A nanobody against a WYL domain-containing protein from Staphylococcus aureus

The target sequence is MHLQELESKFIKKMYIDPLLSTNRIFEKLKMTIKLRVHESIVERLLDFCDYDSFRQENNRYYVVDFPFIDNSYYFGLILSFGDKCEVIEPTEIRNKMKQTIKKMADNYK

The starting nanobody sequence is QVQLQESGGGLVQAGGSLRLSCAASGNSLSIGIMGWYRQAPGKEREFVAAILSVGITEYADSVKGRFTISRDNAKNTVYLQMNSLKPEDTAVYYCASDFSYYWGQGTQVTVSS

A model of the two together, with the target as the first chain:
Amino acid sequence: MHLQELESKFIKKMYIDPLLSTNRIFEKLKMTIKLRVHESIVERLLDFCDYDSFRQENNRYYVVDFPFIDNSYYFGLILSFGDKCEVIEPTEIRNKMKQTIKKMADNYK
Amino acid sequence: QVQLQESGGGLVQAGGSLRLSCAASGNSLSIGIMGWYRQAPGKEREFVAAILSVGITEYADSVKGRFTISRDNAKNTVYLQMNSLKPEDTAVYYCASDFSYYWGQGTQVTVSS
């Protein structure tokens, strides 16, 4: 298998399921989560949503309605923002993130 | 690394019911979206139902109204209640996690007329 083919296959598994990607089902599984983000990462988030999705909370922070799928890729993306990003809602996603971060912190004791 | 274990398949008469279970273990970030797929002999694997950790569900049109997907987040287990079964539902049913990135071994459901 050519290296480009391997990379393409891997990327597809990280983002969407080919069996679901041609179905209306994928679009129905998309959701929106509420994030609190530091201004320093706003430009990066604009790769995923419009500036109209952002509402300024204070001088340094925005609240954003962010497109999300309940899978490993999107959780990984949120984690990549480090302490500059907090999941506010829904409670289920916030709690899953919180539990994951606790386990990660334990790895560094 | 996710392990998926299906159970509950079997032989049933048309009009009957079965309840499938799938227990998942491993990376919790990969056990967000869970679902069921099925493959009938000579056909390609097809989507049946999916459920998010927040409880949002979706179904294939062919099973809507007859099948119900549910989950117990504490046990990382997803269920498929299959009612009003038809011979056309005969297939190997596969549990999947993180869309179709992880698969179980499958469980046979056979619906006789």

The site is a largely helical surface of the target. It includes the hydrophobic residues I25, F26, L29, F75, L79 and M97, the charged R24, E92 and K96, a strand bearing M31, and a loop running through D70 and N71 up to S72. Both chains are numbered sequentially, with no antibody numbering scheme. All structures and outcomes here come from computation, and no affinity has been measured. Each design makes one or two swaps in the parent, the best nanobody so far. The starting nanobody has no reliably modelled position on the target.

Model output for L29F+S100P indicates improved binding, and this design becomes the parent. The nanobody now settles into a defined pose. Its F29, in CDR1, lies against the target's S72, F75, L79, K96 and T100 and forms a backbone hydrogen bond with S72. Its P100, in CDR3, rests on the target's L19 and F26. An aromatic ring offers a broad nonpolar face and proline stiffens a loop, so either swap could be responsible.

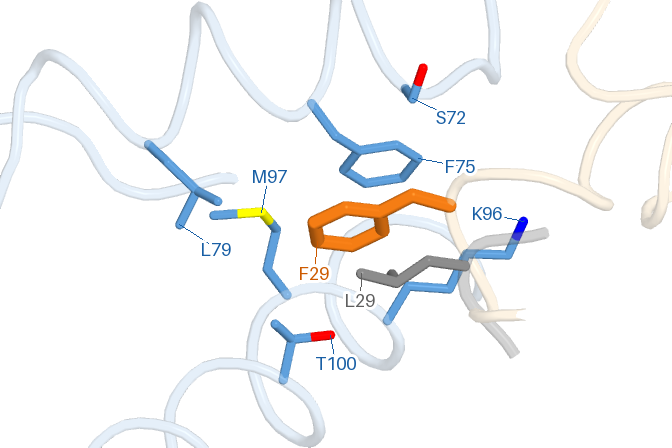
L29F beside the target's S72, F75, L79, K96, M97 and T100, with the old side chain gray, the new one orange and target residues blue. The close-ups each come from a single predicted structure, whose polar contacts are dashed; the text counts only contacts that most of the models share.

Assuming the binder acquires I33V+Y102H, the complex is predicted to be about as stable as before, and the parent stays. Valine at CDR1 position 33 keeps isoleucine's contacts with the target's L29 and D70 and adds a backbone hydrogen bond to D70. A slightly smaller branched hydrocarbon appears adequate here. CDR3 position 102 makes no lasting contact as either tyrosine or histidine.

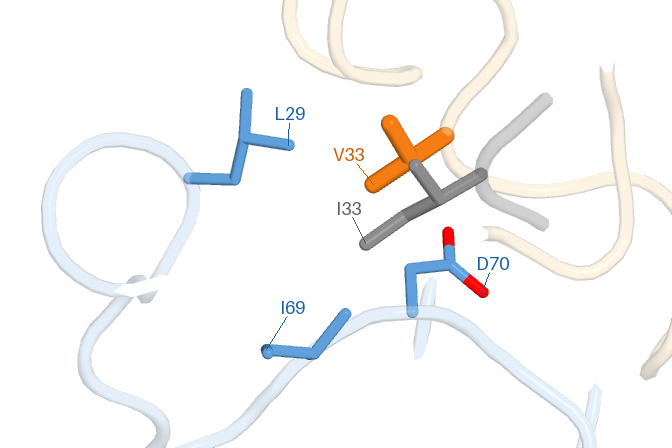
I33V with the target's L29, I69 and D70.

If F29Y goes ahead, the parent is expected to remain the better binder. The variant cannot be placed on the target with any certainty. Tyrosine adds only a hydroxyl, but the ring it replaces sits against the target's F75 and L79, where a polar tip may be hard to accommodate, at least in this parent's pose.

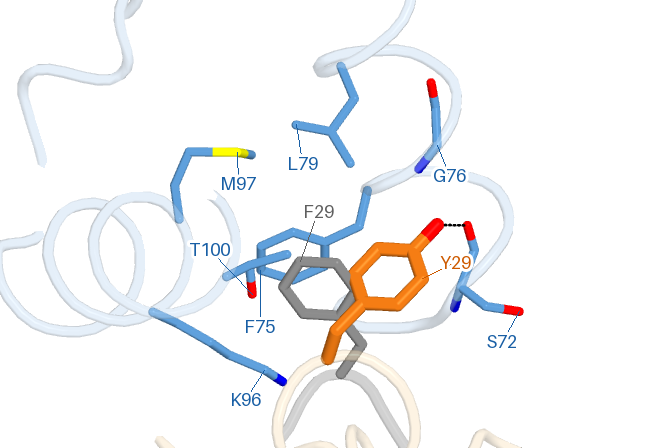
F29Y among the target's S72, F75, G76, L79, K96, M97 and T100.

For S28K+L52V, the model gives greatly impaired binding and no dependable pose. In the parent, S28 of CDR1 makes a hydrogen bond to the target's K96 through the backbone, while L52 of CDR2 only grazes the target's L29 and M31. A lysine brought close to K96 could be repelled, though the shortening of residue 52 may also contribute.

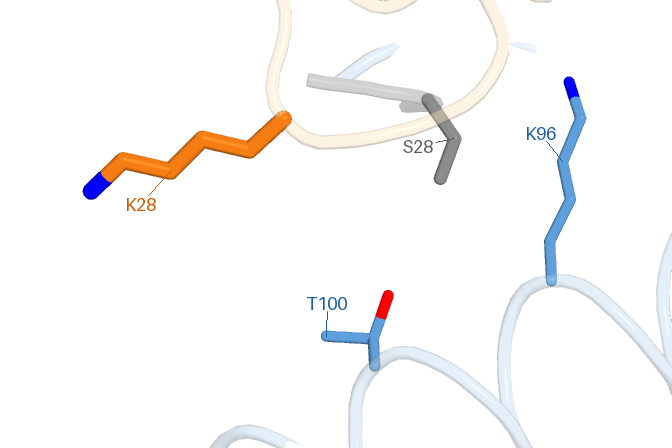
S28K overlaid on the parent's pose, near the target's K96 and T100.

With I33N+D98S, the complex is predicted to be far less stable, and the pose is no longer defined. The binder gives up I33, a nonpolar partner for the target's L29. It also loses the CDR3 carboxylate of D98, a residue that hydrogen bonds to both the backbone and the side chain of the target's S72. Serine is shorter and uncharged, and may be unable to do the same.

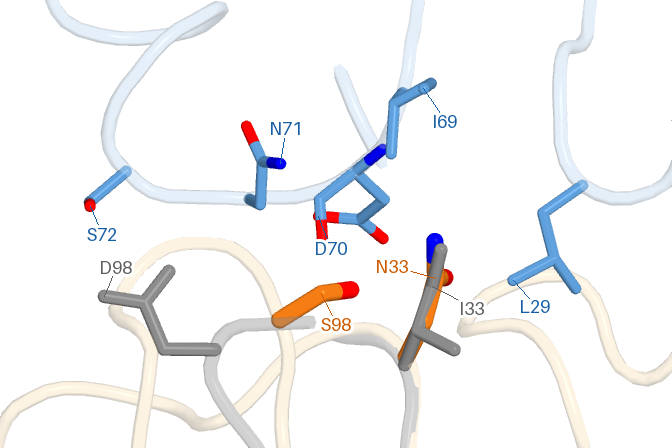
I33N+D98S overlaid on the parent's pose, with the target's L29, D70, N71 and S72.

Should S30L+D98S go ahead, the parent is expected to be much the better binder. Again no settled pose emerges. The binder's S30 in CDR1 only brushes the target's S72, so little direct contact is at stake there, although leucine could crowd the loop. Sharing D98S with the previous design casts suspicion on that swap, without isolating it.

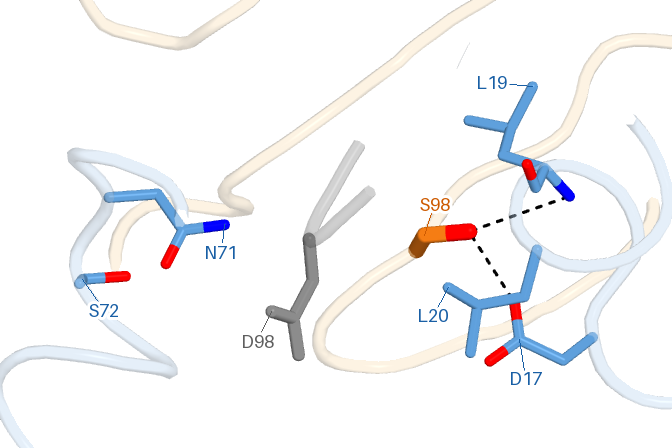
D98S near the target's D17, L19, L20, N71 and S72.

Model output for L52N shows greatly improved binding, and the swap is carried forward. Where leucine made glancing contact with the target's L29 and M31, asparagine hydrogen bonds to the backbone of L29. The pose shifts: the binder's I33 gains contact with the target's F26, and both I33 and S53 form backbone hydrogen bonds to the target's D70. The binder's F99 lets go of the target's L29 and N71. The likely lesson is that an available backbone group can be better served by an amide than by a loosely fitting hydrocarbon, even among nonpolar neighbours.

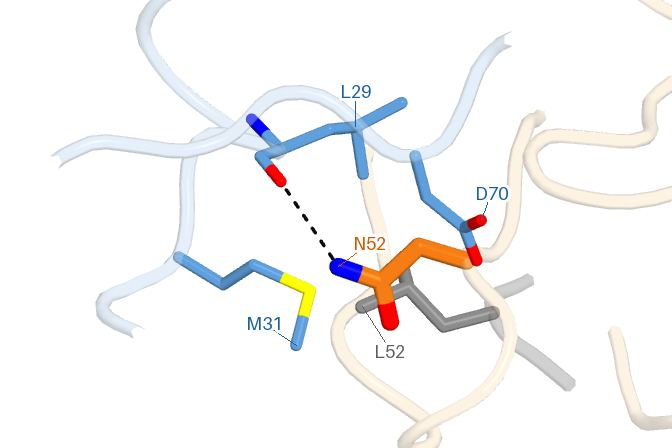
L52N with the target's L29, M31 and D70.

Assuming the binder acquires S30T+G32D, the modelled complex is less stable. T30 loses serine's faint contact with the target's S72, and D32, like the glycine before it, only skims the target's D70 and K96. Elsewhere in CDR1, S28 loses its bond to K96 and F29 loses its hold on S72, although the binder's N52 gains contact with the target's M31. Replacing a flexible glycine with an acid near D70 may disturb the loop, but threonine could share the blame.

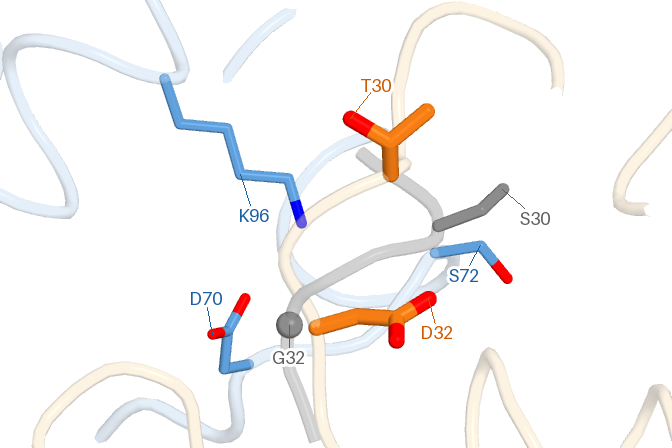
S30T+G32D beside the target's D70, S72 and K96.

If F29Y+I56L goes ahead, the parent is roughly matched in predicted binding, and it is retained. In CDR2, L56 rests on the target's L29 just as isoleucine did. Y29 keeps the target's F75 and T100 but gives up S72, L79, K96 and M97, and the binder's S28 loses its bond to K96. These losses do not explain the even result. Tyrosine is tolerated here, unlike before, perhaps because N52 now steadies the pose or because L56 compensates.

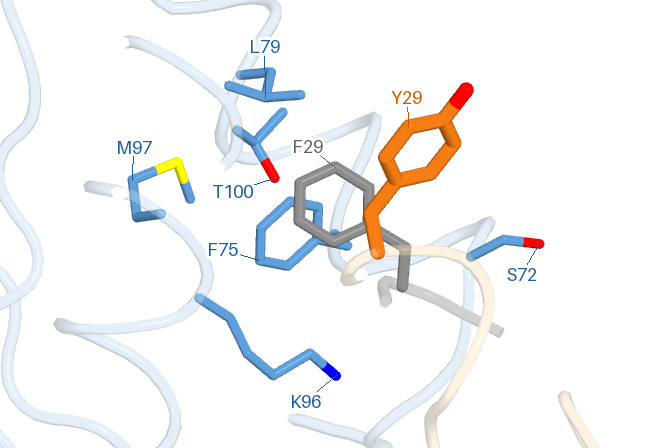
F29Y with the target's S72, F75, L79, K96, M97 and T100.

The model returns severely impaired binding for F29K+S53H, with no trustworthy pose. Lysine puts a positive charge where the ring lay among the target's F75, L79 and M97, close to the like-charged K96. In CDR2, a bulkier histidine replaces a serine that hydrogen bonds to the target's D70. Burying the charge seems the likelier problem, though the swaps are not separated.

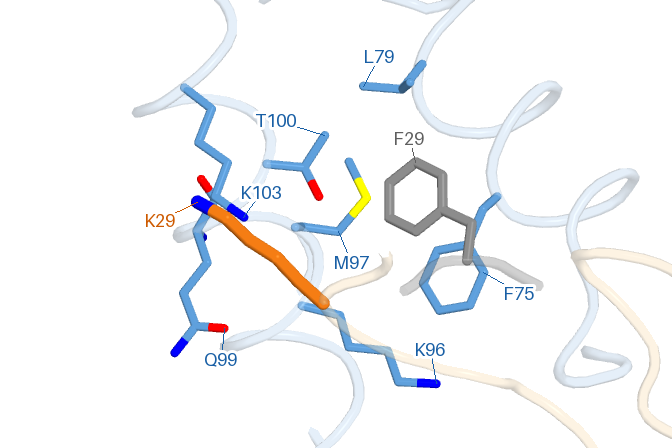
F29K overlaid on the parent's pose, among the target's F75, L79, K96, M97 and T100.

Once the binder acquires D98E+F99Y, the complex is predicted to be less stable. E98 preserves the hydrogen bonds to the target's S72 and also touches N71, while residue 99 moves from the target's I25 to L20. The pose shifts, bringing the binder's Y101 against the target's K13 but breaking the CDR1 links from S28 to K96 and from F29 to S72. A longer acid or an added hydroxyl in CDR3 may thus keep local contacts at the expense of another loop.

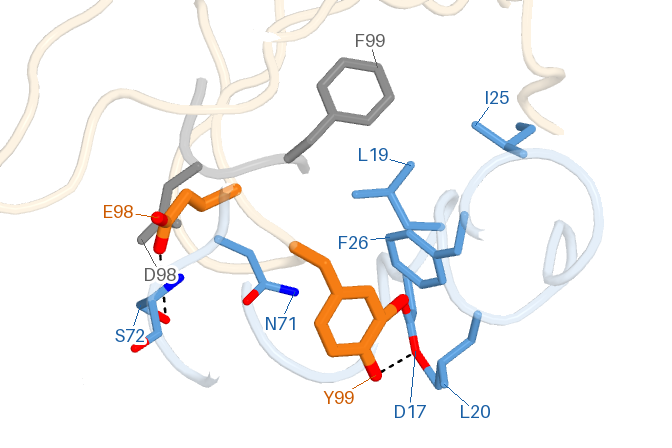
D98E+F99Y with the target's L20, I25, F26, N71 and S72.

If S53V+Y101R goes ahead, the parent is outperformed in predicted binding, and this design takes its place. V53 gives up serine's side-chain hydrogen bond to the target's D70, keeps the backbone one, and nestles against D70 and E92. Acidic residues have nonpolar stems that valine can cover. In CDR3, R101 lightly touches the target's S72, where tyrosine had no steady partner. The binder's S28 also gains a side-chain bond to the target's K96, and its N52 meets the target's M31. The contacts point toward valine, but the credit belongs to the pair.

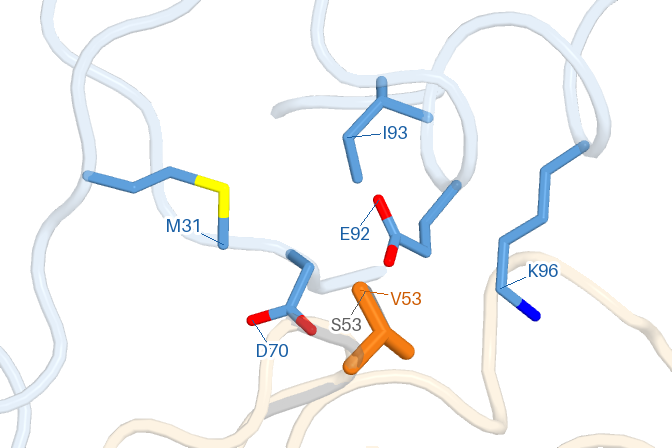
S53V with the target's M31, D70, E92, I93 and K96.

Model output for D98Y indicates impaired binding. Tyrosine lies against the target's F26 and N71, and aspartate's hydrogen bonds to S72 disappear. In the shifted pose, the binder's V53 and I56 reach the target's M31, but its S28 parts from K96 and its F29 loses the backbone bond to S72. This single swap suggests that new aromatic contact cannot make up for a short acid precisely placed at S72.

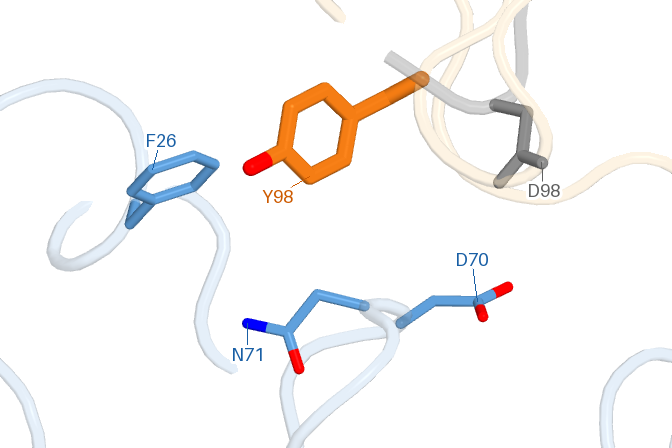
D98Y near the target's F26, D70 and N71, with the parent overlaid on the new pose.

Assuming the binder acquires I33N alone, the computed complex is less stable. Asparagine retains the contacts with the target's F26, L29 and D70, including the backbone bond. Elsewhere the binder's Y37 and A50 gain contact with F26, while its S28 and I31 lose bonds to the target's K96 and its N52 leaves M31. The unchanged local contacts hide a chemical difference: an amide against F26 and L29 probably pays for shedding water in a way that isoleucine and valine do not.

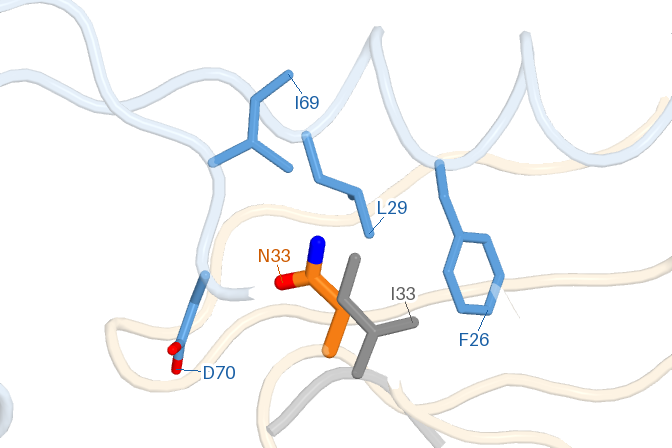
I33N with the target's F26, L29, I69 and D70.

If S28E+F29P goes ahead, the parent is expected to stay the better binder. Glutamate might seem a natural partner for the target's K96, yet E28 loses serine's bonds to it and merely grazes K103. Proline has neither an aromatic ring nor a backbone NH. The bond to the target's S72 goes, and firm contact with F75, M97 and T100 gives way to light touches along the helix from K96 to K103. The pose shifts, and a new bond from the binder's N27 to K103 apparently cannot compensate.

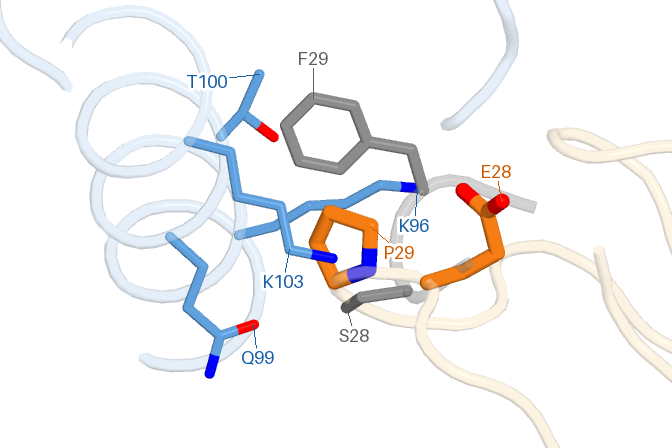
S28E+F29P near the target's K96, Q99, T100 and K103, with the parent overlaid on the new pose.

For I31D+R101Q, the model again reports impaired binding. In CDR1, D31 forms a salt bridge with the target's K96 in place of isoleucine's backbone hydrogen bond, and Q101 loses arginine's slight contact with the target's S72. Meanwhile the binder's S28 loses its bonds to K96, and its F29 the backbone bond to S72. The salt bridge may draw the lysine away from its existing partners, although a cost from removing arginine cannot be excluded.

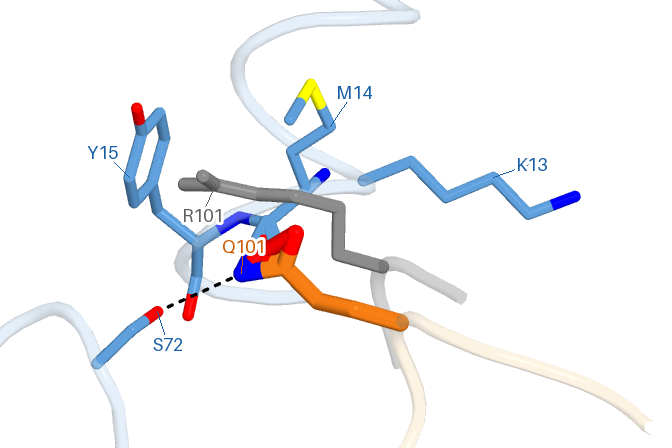
R101Q near the target's K13, M14, Y15 and S72.

With G32R+F99W, the complex is predicted to be much less stable, and no reliable pose remains. In the parent, G32 sits at the edge of contact with the target's D70, and F99 rests on the target's I25. Arginine could in principle pair with D70, but both swaps add bulk, and either may exceed the room available.

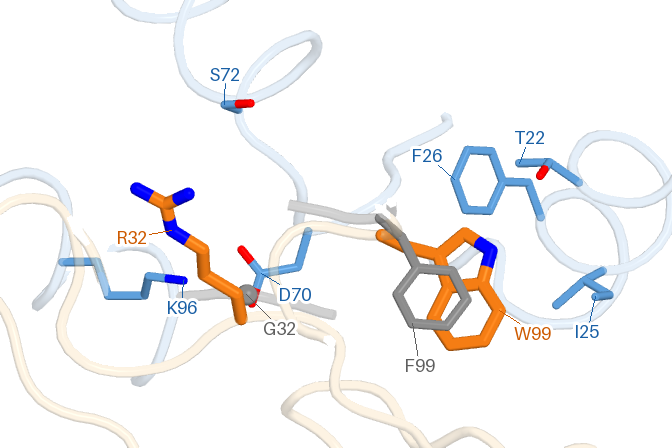
G32R+F99W with the target's I25, F26, D70, S72 and K96.

The best design overall carries L29F+S100P, L52N and S53V+Y101R. It is predicted to bind far better than the starting nanobody, with moderate confidence in the modelled interface.

Its sequence is QVQLQESGGGLVQAGGSLRLSCAASGNSFSIGIMGWYRQAPGKEREFVAAINVVGITEYADSVKGRFTISRDNAKNTVYLQMNSLKPEDTAVYYCASDFPRYWGQGTQVTVSS

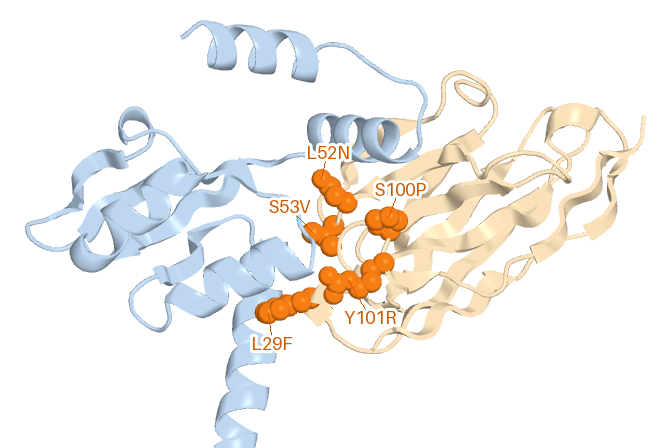
The whole final complex, with the target pale blue, the binder pale orange and side chains that differ from the start as orange spheres.

The predictions favor a binder that joins nonpolar contact to well-placed hydrogen bonds, many involving backbone. In CDR1, they favor phenylalanine at 29 against the target's F75, M97 and T100, with tyrosine tolerated in only one setting. Position 33 suits a branched hydrocarbon beside the target's F26 and L29, and the binder's S28 and I31 hold the target's K96. In CDR2, the clearest single gain is asparagine at 52, bonded to the backbone of the target's L29. Valine at 53 covers the target's D70 and E92, and isoleucine or leucine at 56 meets its L29. In CDR3, aspartate is favored at 98 for the target's S72, and phenylalanine at 99 for its I25. P100 and R101 each arrive in a favorable pair, so their own worth is uncertain. The binder's V54 against the target's M31 and P90, its framework F47 against I25, and its E58 salt bridge with R24 are untested, as is the like charge of its K64 near R24.

The predictions disfavor asparagine at binder position 33 and tyrosine at 98. On the weaker evidence of paired swaps, they also disfavor charge at 28, 29, 31 or 32, proline at 29, serine or glutamate at 98, and larger rings at 99. Several designs that fare worse gain a contact while loosening the hold of CDR1 on the target's S72 and K96, so a new contact is best judged together with what it displaces.